# Mutating a nanobody against a DUF2750 domain protein

The target is a DUF2750 domain-containing protein from Gammaproteobacteria.

Target sequence: MLQDSATSQANYERFISRVLESGEVWGIQHEDGTWATSESNEYEDTVVYLFWSDKAYAQRQCKEEWNNSEPSKILLDSFIDNWLKGMHEDGHLVGPNWDAQLFGKEIEPIEIAEQLTNIHS

Starting nanobody, numbered sequentially rather than by an antibody scheme: EVQLVESGGGVVQPGRSLRLSCAASGFSISDYGMHWVRQAPGKGLEWIGNILSDGTTNYNPSLKSLVTISRDDSTNTLYLQMNSLRAEDTAIYYCARGRDYSTDYDYWGKGTLVTVSS

Co-folded model of the target and the binder:
């Protein structure tokens, strides 16, 4: 079943608005120190790093193969200055607020950084 | 030139505590993710935890109650506090530098041996 593109866009917009409000981003960190990722559906050999606007969104993903993993908080300033910048330089994509089936938009880190630092849009 | 030098290892009795140090030079530890990783004899690498550039700490859940990571930016030194040591904590302990999100570390220390033995 194809995910509704309007739903994926709404999840992305909610990610931006809630992260700006809270100053916090949530990833999922595994026992070995790696963070939750997916393979890109749009590009070969491309990693998508997954983040959520709310701890509860991330927590619901910590099941099955990820049941020993935990939500981990990233402060917004660090997310912009270190994480998004580094992921852009490394050629990674971002999956913001993907749903419980891990469907969602794949966004370039620079685009998200612009949304999080550019309030006029 | 980037260098990481661990110290503070040695022989320690079970149940005791030990603090390891990692002296960094050639860069500021507040600009990177700094990690502690260990390797027990005959085993693979086990991530202990990190302190990210913004000061946030994360830990291997199986070790979380036993370890604390901190840093002193003024001396450019990373610390690992280990409590209630057990025989299975015998390992070579390494500090490593990387991006906040990556475990593909670009610099490692030489390691310091901790032996927990009665």
């Amino acid at each position: 079943m194809l995910q509704d593109s309007a739903t994926s866009q709404a999840n992305y917009e909610r990610f931006i608005s809630r992260v700006l409000e809270s100053g916090e981003v949530w990833g999922i960190q595994h026992e070995d120190g790696t963070w939750a990722t997916s393979e890109s559906n749009e590009y070969e050999d491309t990693v998508v790093y997954l983040f959520w606007s709310d701890k509860a969104y991330a927590q619901r993903q910590c099941k099955e193969e990820w049941n020993n993993s935990e939500p981990s908080k990233i402060l917004l300033d660090s997310f912009i200055d270190n994480w998004l910048k580094g992921m852009h330089e490394d050629g990674h994509l971002v999956g913001p607020n993907w749903d419980a089936q891990l469907f969602g938009k794949e966004i370039e880190p620079i685009e998200i950084a612009e949304q999080l630092t550019n309030i006029h849009s | 030139e980037v260098q990481l030098v661990e110290s503070g290892g040695g022989v320690v009795q079970p149940g005791r505590s030990l603090r390891l140090s990692c002296a960094a030079s050639g860069f500021s530890i507040s600009d990177y993710g700094m990690h502690w990783v260990r390797q027990a004899p005959g085993k693979g690498l086990e991530w202990i935890g990190n302190i990210l550039s913004d000061g946030t700490t994360n830990y291997n859940p199986s070790l979380k109650s036993l370890v604390t990571i901190s840093r002193d930016d003024s001396t450019n030194t990373l610390y690992l506090q280990m409590n209630s040591l057990r025989a299975e904590d015998t390992a070579i302990y390494y500090c490593a530098r990387g991006r906040d999100y990556s475990t593909d570390y670009d610099y490692w220390g030489k390691g310091t041996l901790v032996t927990v033995s009665s």

Every structure and binding outcome here is predicted by computation, and none is measured.

## 1. D54T

The binder's D54, in CDR2, rests against target S78. What happens with a neutral threonine there?

Prediction: The calculation disfavors it, and the starting design remains the parent. T54 still touches S78, so the contacts do not explain the drop.

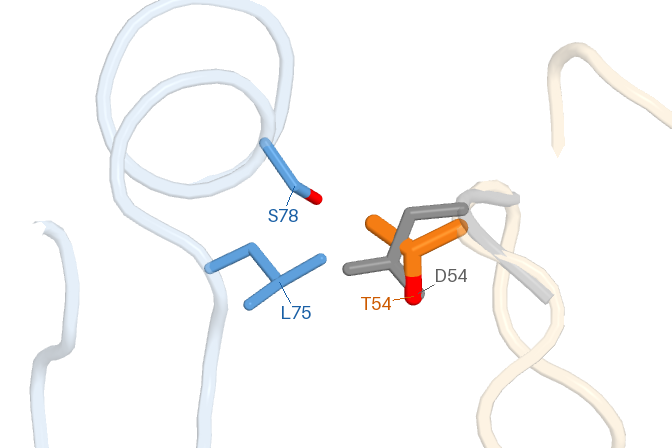
D54T beside target L75 and S78, with the old side chain gray, the new one orange and target residues blue. Here and below, any dashes link polar atoms that lie close in one sampled model; the text goes by what most predictions agree on, which may be fewer bonds.

## 2. S53R

Next door, binder S53 hydrogen-bonds to N82 on a target helix. How does a long arginine compare?

Prediction: Predicted binding is essentially unchanged, and the parent stays. R53 keeps the bond and also leans on N82, to no apparent benefit.

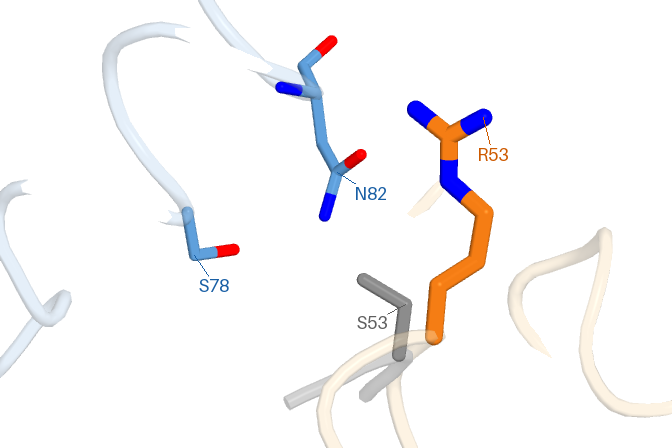
S53R with target S78 and N82.

## 3. R99K + T103V

In CDR3, R99 touches target G86 and D90 and forms salt bridges with E89 and D90, while binder T103 meets target G33 and T34. Do two conservative mutations matter?

Prediction: Computed affinity is about the same, so neither is kept. K99 bridges only to D90, V103 keeps the threonine's contacts, and binder D54 picks up target L75. Opposing effects could be cancelling.

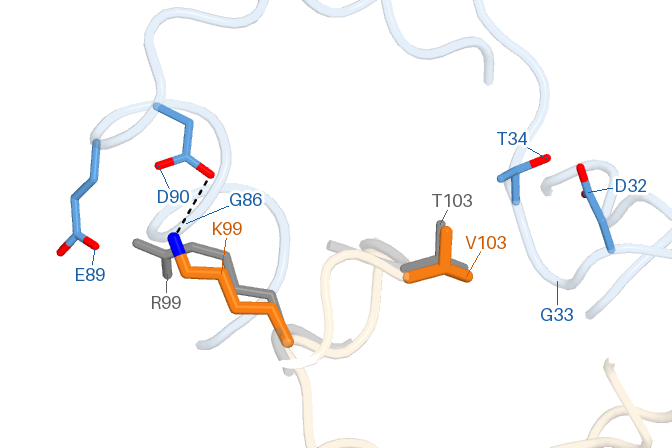
R99K + T103V with target G33, T34, G86, E89 and D90.

## 4. D54M + D100N

Binder D54 touches target S78, and D100 in CDR3 lies against target W83 and hydrogen-bonds to it. What if both lose their charge?

Prediction: This candidate is expected to be a far weaker binder and is dropped. It has no reliable modelled pose, and the two mutations' effects cannot be separated.

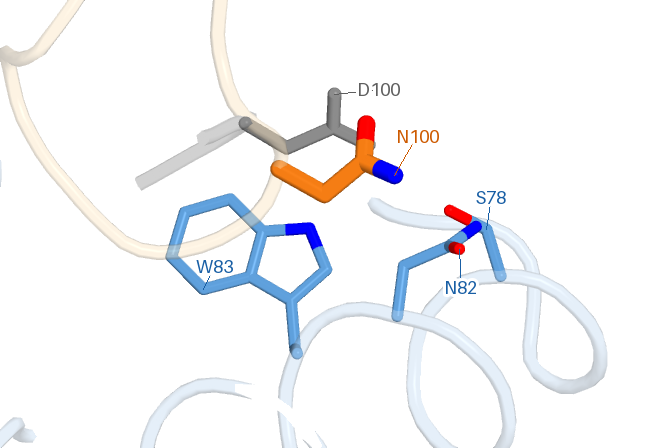
D100N with target S78, N82 and W83.

## 5. D54L

What if only binder D54 changes, offering target S78 a leucine?

Prediction: Predicted binding is greatly reduced, with no dependable placement on the target, and the parent stands. A bulky hydrophobic group may suit this polar spot poorly, which could also account for the methionine candidate.

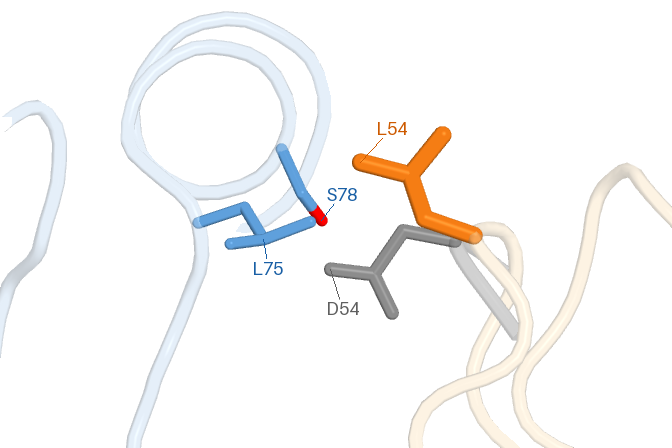
D54L laid onto the parent's pose, near target L75 and S78.

## 6. R99N

Binder R99 pairs with target E89 and D90. How does a shorter, neutral amide fare?

Prediction: The mutation is strongly disfavored by the calculation and is discarded. The pose becomes uncertain, plausibly because asparagine cannot form either salt bridge.

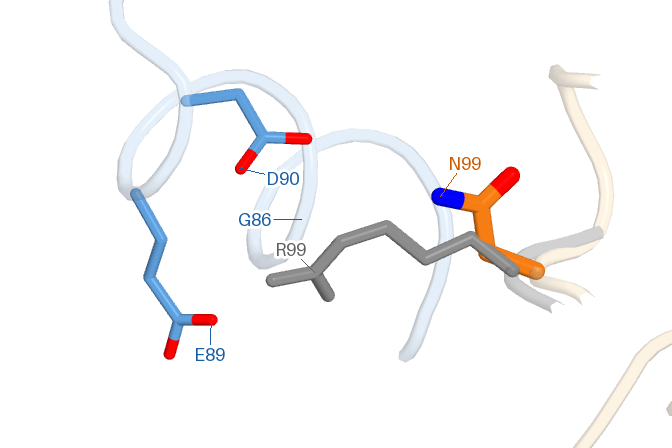
R99N with target G86, E89 and D90.

## 7. N58F

N58 in CDR2 touches Q29 on a target strand. What does an aromatic ring do here?

Prediction: Predicted binding is improved, and this candidate becomes the parent. F58 keeps Q29 and also reaches target W35 and S72. The broad ring probably buries surface that asparagine leaves uncovered.

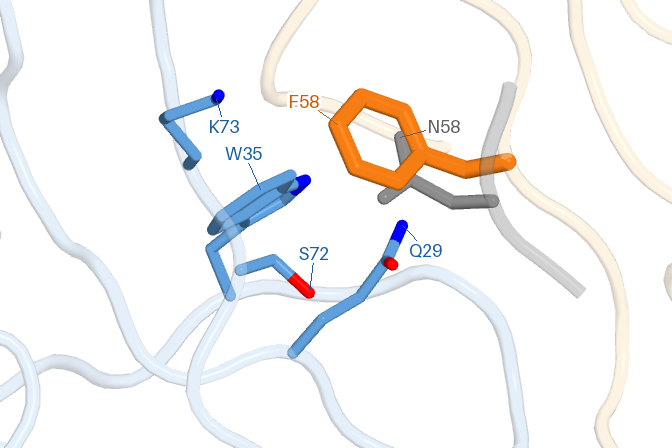
N58F with target Q29, W35, S72 and K73.

## 8. D54K + F58H

Binder D54 meets target S78, and binder F58 covers target Q29, W35 and S72. What follows from reversing the charge of one and giving the other a polar ring?

Prediction: Predicted affinity is lower, so the parent holds. K54 still touches S78, while H58 contacts Q29 and W35 and hydrogen-bonds to S72. With the same partners engaged, either the charge reversal or the less hydrophobic ring could be responsible.

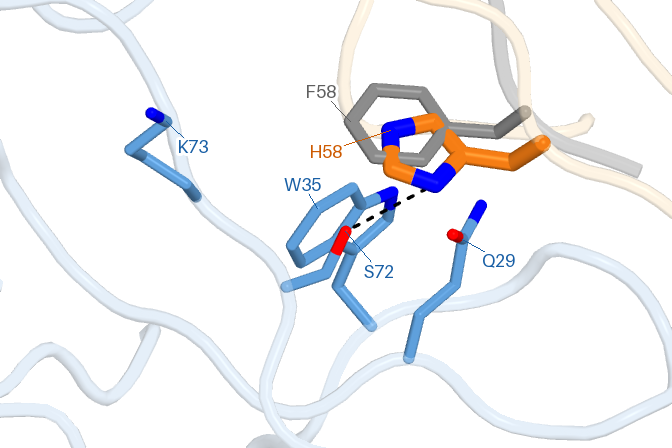
F58H with target Q29, W35, S72 and K73.

## 9. R99Y

Binder R99 lies against target G86 and bridges to E89 and D90. What does an aromatic ring do at this position?

Prediction: Tyrosine is predicted to diminish binding sharply and is not kept. No trustworthy pose emerges. As with asparagine, the missing positive charge is a likely cause.

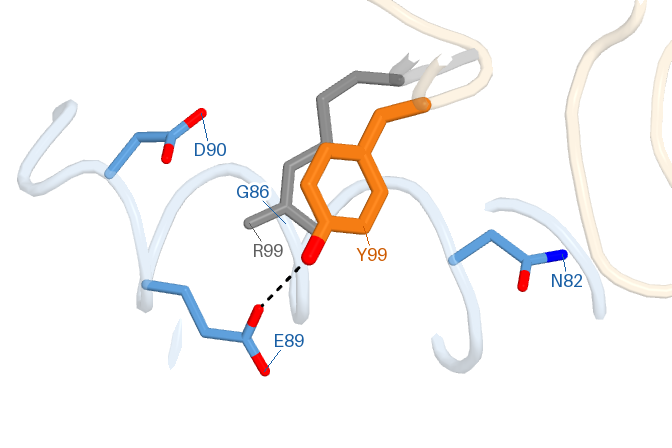
R99Y with target N82, G86, E89 and D90.

## 10. D54P

Suppose binder D54, beside target S78, becomes proline. How does a more constrained loop perform?

Prediction: Computed affinity is far lower, and the parent is retained. The complex cannot be modelled with confidence. Proline may distort CDR2, besides removing the carboxylate as every mutation here does.

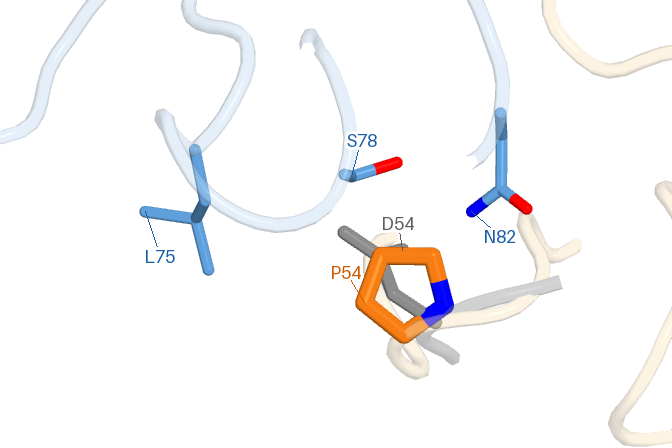
D54P with target L75, S78 and N82.

## 11. S53T + F58W

Binder S53 bonds to target N82, and binder F58 contacts target Q29, W35 and S72. What if both grow larger?

Prediction: A weaker binder is expected, and the pair is set aside. T53 keeps its bond, while W58 touches Q29 and S72 but loses W35. The larger ring may fit less well, though a cost from threonine cannot be excluded.

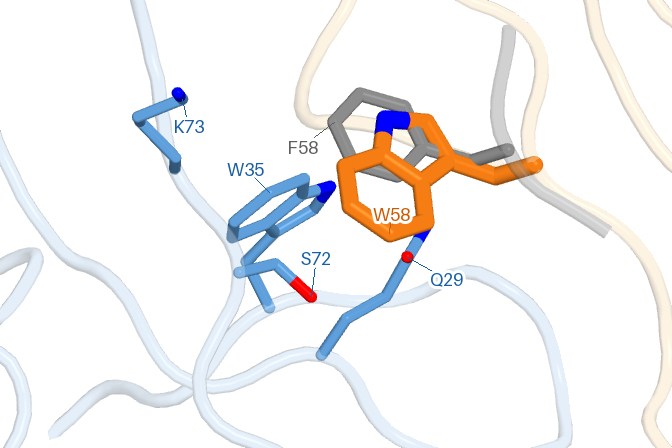
F58W with target Q29, W35, S72 and K73.

## 12. L52Q + G98S

L52 in CDR2 rests on target W83, while G98 in CDR3 has no consistent target contact. What comes of two polar replacements?

Prediction: The pair is predicted to boost binding and joins N58F in the new parent. Q52 only grazes W83, and S98 makes no lasting contact. Binder R99 gains packing against target D90, while binder Y101 loses a hydrogen bond to the backbone of target M87. These contacts do not readily explain the gain, and neither mutation can be credited alone.

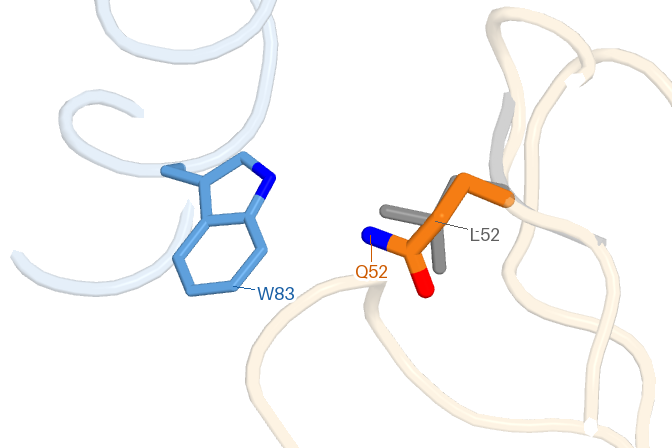
L52Q with target W83.

## 13. D31S

D31 in CDR1 has no regular partner on the target. Does serine make a difference?

Prediction: Modelled binding is about unchanged, and the parent keeps D31. S31 also finds no partner, suggesting that this position lies outside the interface.

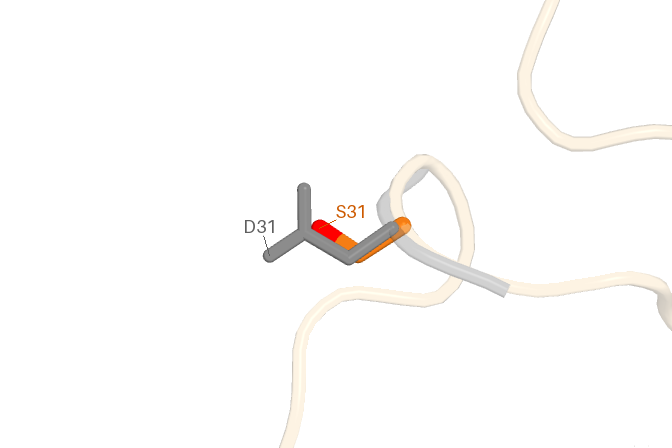
D31S, with no target residue close enough to draw.

## 14. D100Q

In this parent, binder D100 sits against target W83. How does a longer, uncharged glutamine compare?

Prediction: Predicted binding is reduced, so aspartate stays. Q100 touches target N82 and W83, and the binder's framework adds contacts from W47 to target Q29 and from N60 to target E31, including a backbone hydrogen bond. Binder T103, however, loses target T34. The new contacts may reflect a shifted, less favorable fit.

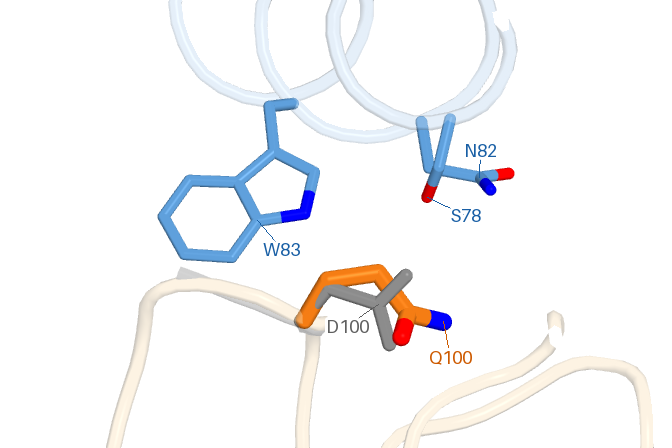
D100Q with target S78, N82 and W83.

## 15. Y101I + T103Q

Y101 in CDR3 nestles among target Y49, W83, G86, M87 and H92, hydrogen-bonding to D90 and the G86 backbone. Binder T103 touches target G33 and T34. What happens when both change?

Prediction: The calculation strongly disfavors this candidate, which has no convincing pose and is dropped. Isoleucine lacks tyrosine's ring and hydroxyl, a plausible cause, although T103Q may contribute.

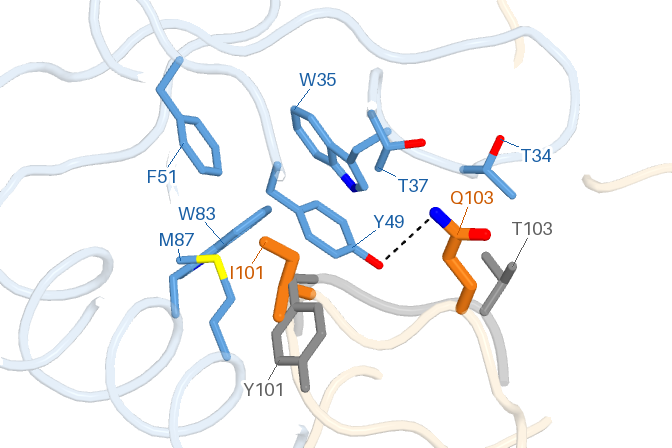
Y101I + T103Q with target residues including T34, Y49, W83 and M87.

## 16. R99T + D100Q

Binder R99 engages target G86, E89 and D90, and binder D100 touches target W83. What if both neighbors become neutral?

Prediction: Predicted affinity is much lower, leaving the parent in place. Q100 again touches target N82 and W83, but T99 has no steady contact. Since D100Q alone costs less, losing the salt bridges probably adds to the damage.

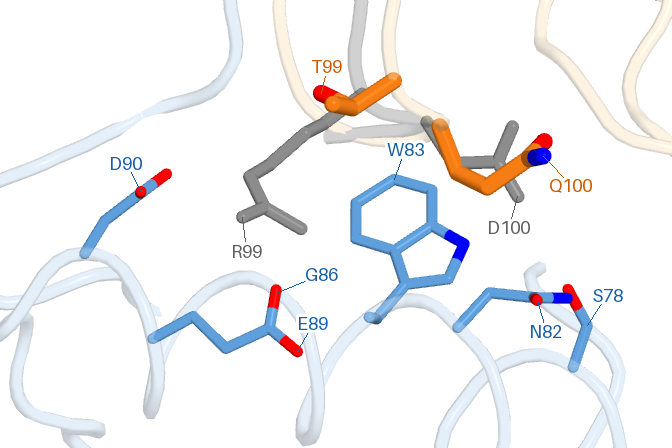
R99T + D100Q with target N82, W83, G86, E89 and D90.

## 17. R99K

Binder R99 packs against target G86 and D90 and bridges to E89 and D90. What does lysine do on its own in this parent?

Prediction: Lysine is favored by the calculation and is carried forward. K99 keeps both salt bridges and the packing on D90. Binder Q52 gains a hydrogen bond to target W83, binder D100 reaches target N82, and binder Y101 trades its bond to the target G86 backbone for one to H92. Lysine may preserve the charge while letting nearby residues settle. Candidate 3 has both a different parent and T103V, either of which could explain its neutral result.

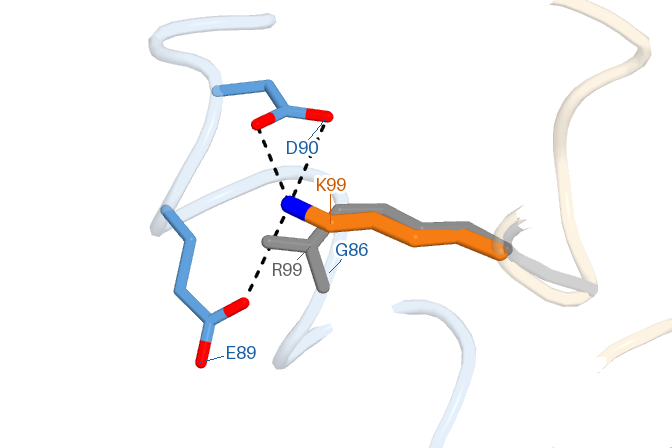
R99K with target G86, E89 and D90.

## The resulting design

The best design is candidate 17, carrying L52Q + N58F + G98S + R99K. Its predicted binding is greatly improved over the start, and its interface is modelled confidently.

Final sequence: EVQLVESGGGVVQPGRSLRLSCAASGFSISDYGMHWVRQAPGKGLEWIGNIQSDGTTFYNPSLKSLVTISRDDSTNTLYLQMNSLRAEDTAIYYCARSKDYSTDYDYWGKGTLVTVSS

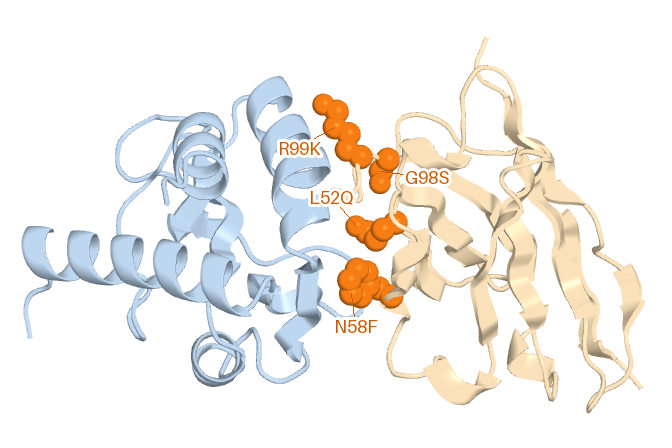
The final complex, with the target pale blue, the binder pale orange and side chains that differ from the start as orange spheres.

## What this target wants from a binder

In CDR3, the predictions favor a long, positive side chain at 99 facing target E89 and D90, with lysine preferred in the final setting. They favor aspartate at 100 beside target W83. Y101 makes the broadest contacts and T103 covers target G33 and T34, though neither is mutated alone.

In CDR2, they favor phenylalanine at 58 across target Q29, W35 and S72, and aspartate at 54 beside target S78. Serine or arginine at 53 can bond to target N82. Glutamine at 52, which ends up bonded to target W83, is favored together with serine at 98.

The predictions argue against removing the positive charge at binder position 99, replacing D54 (especially with a hydrophobic residue or proline), using glutamine at 100, or making Y101I + T103Q. Histidine and tryptophan at 58 also look less suitable, though each is seen only alongside another mutation.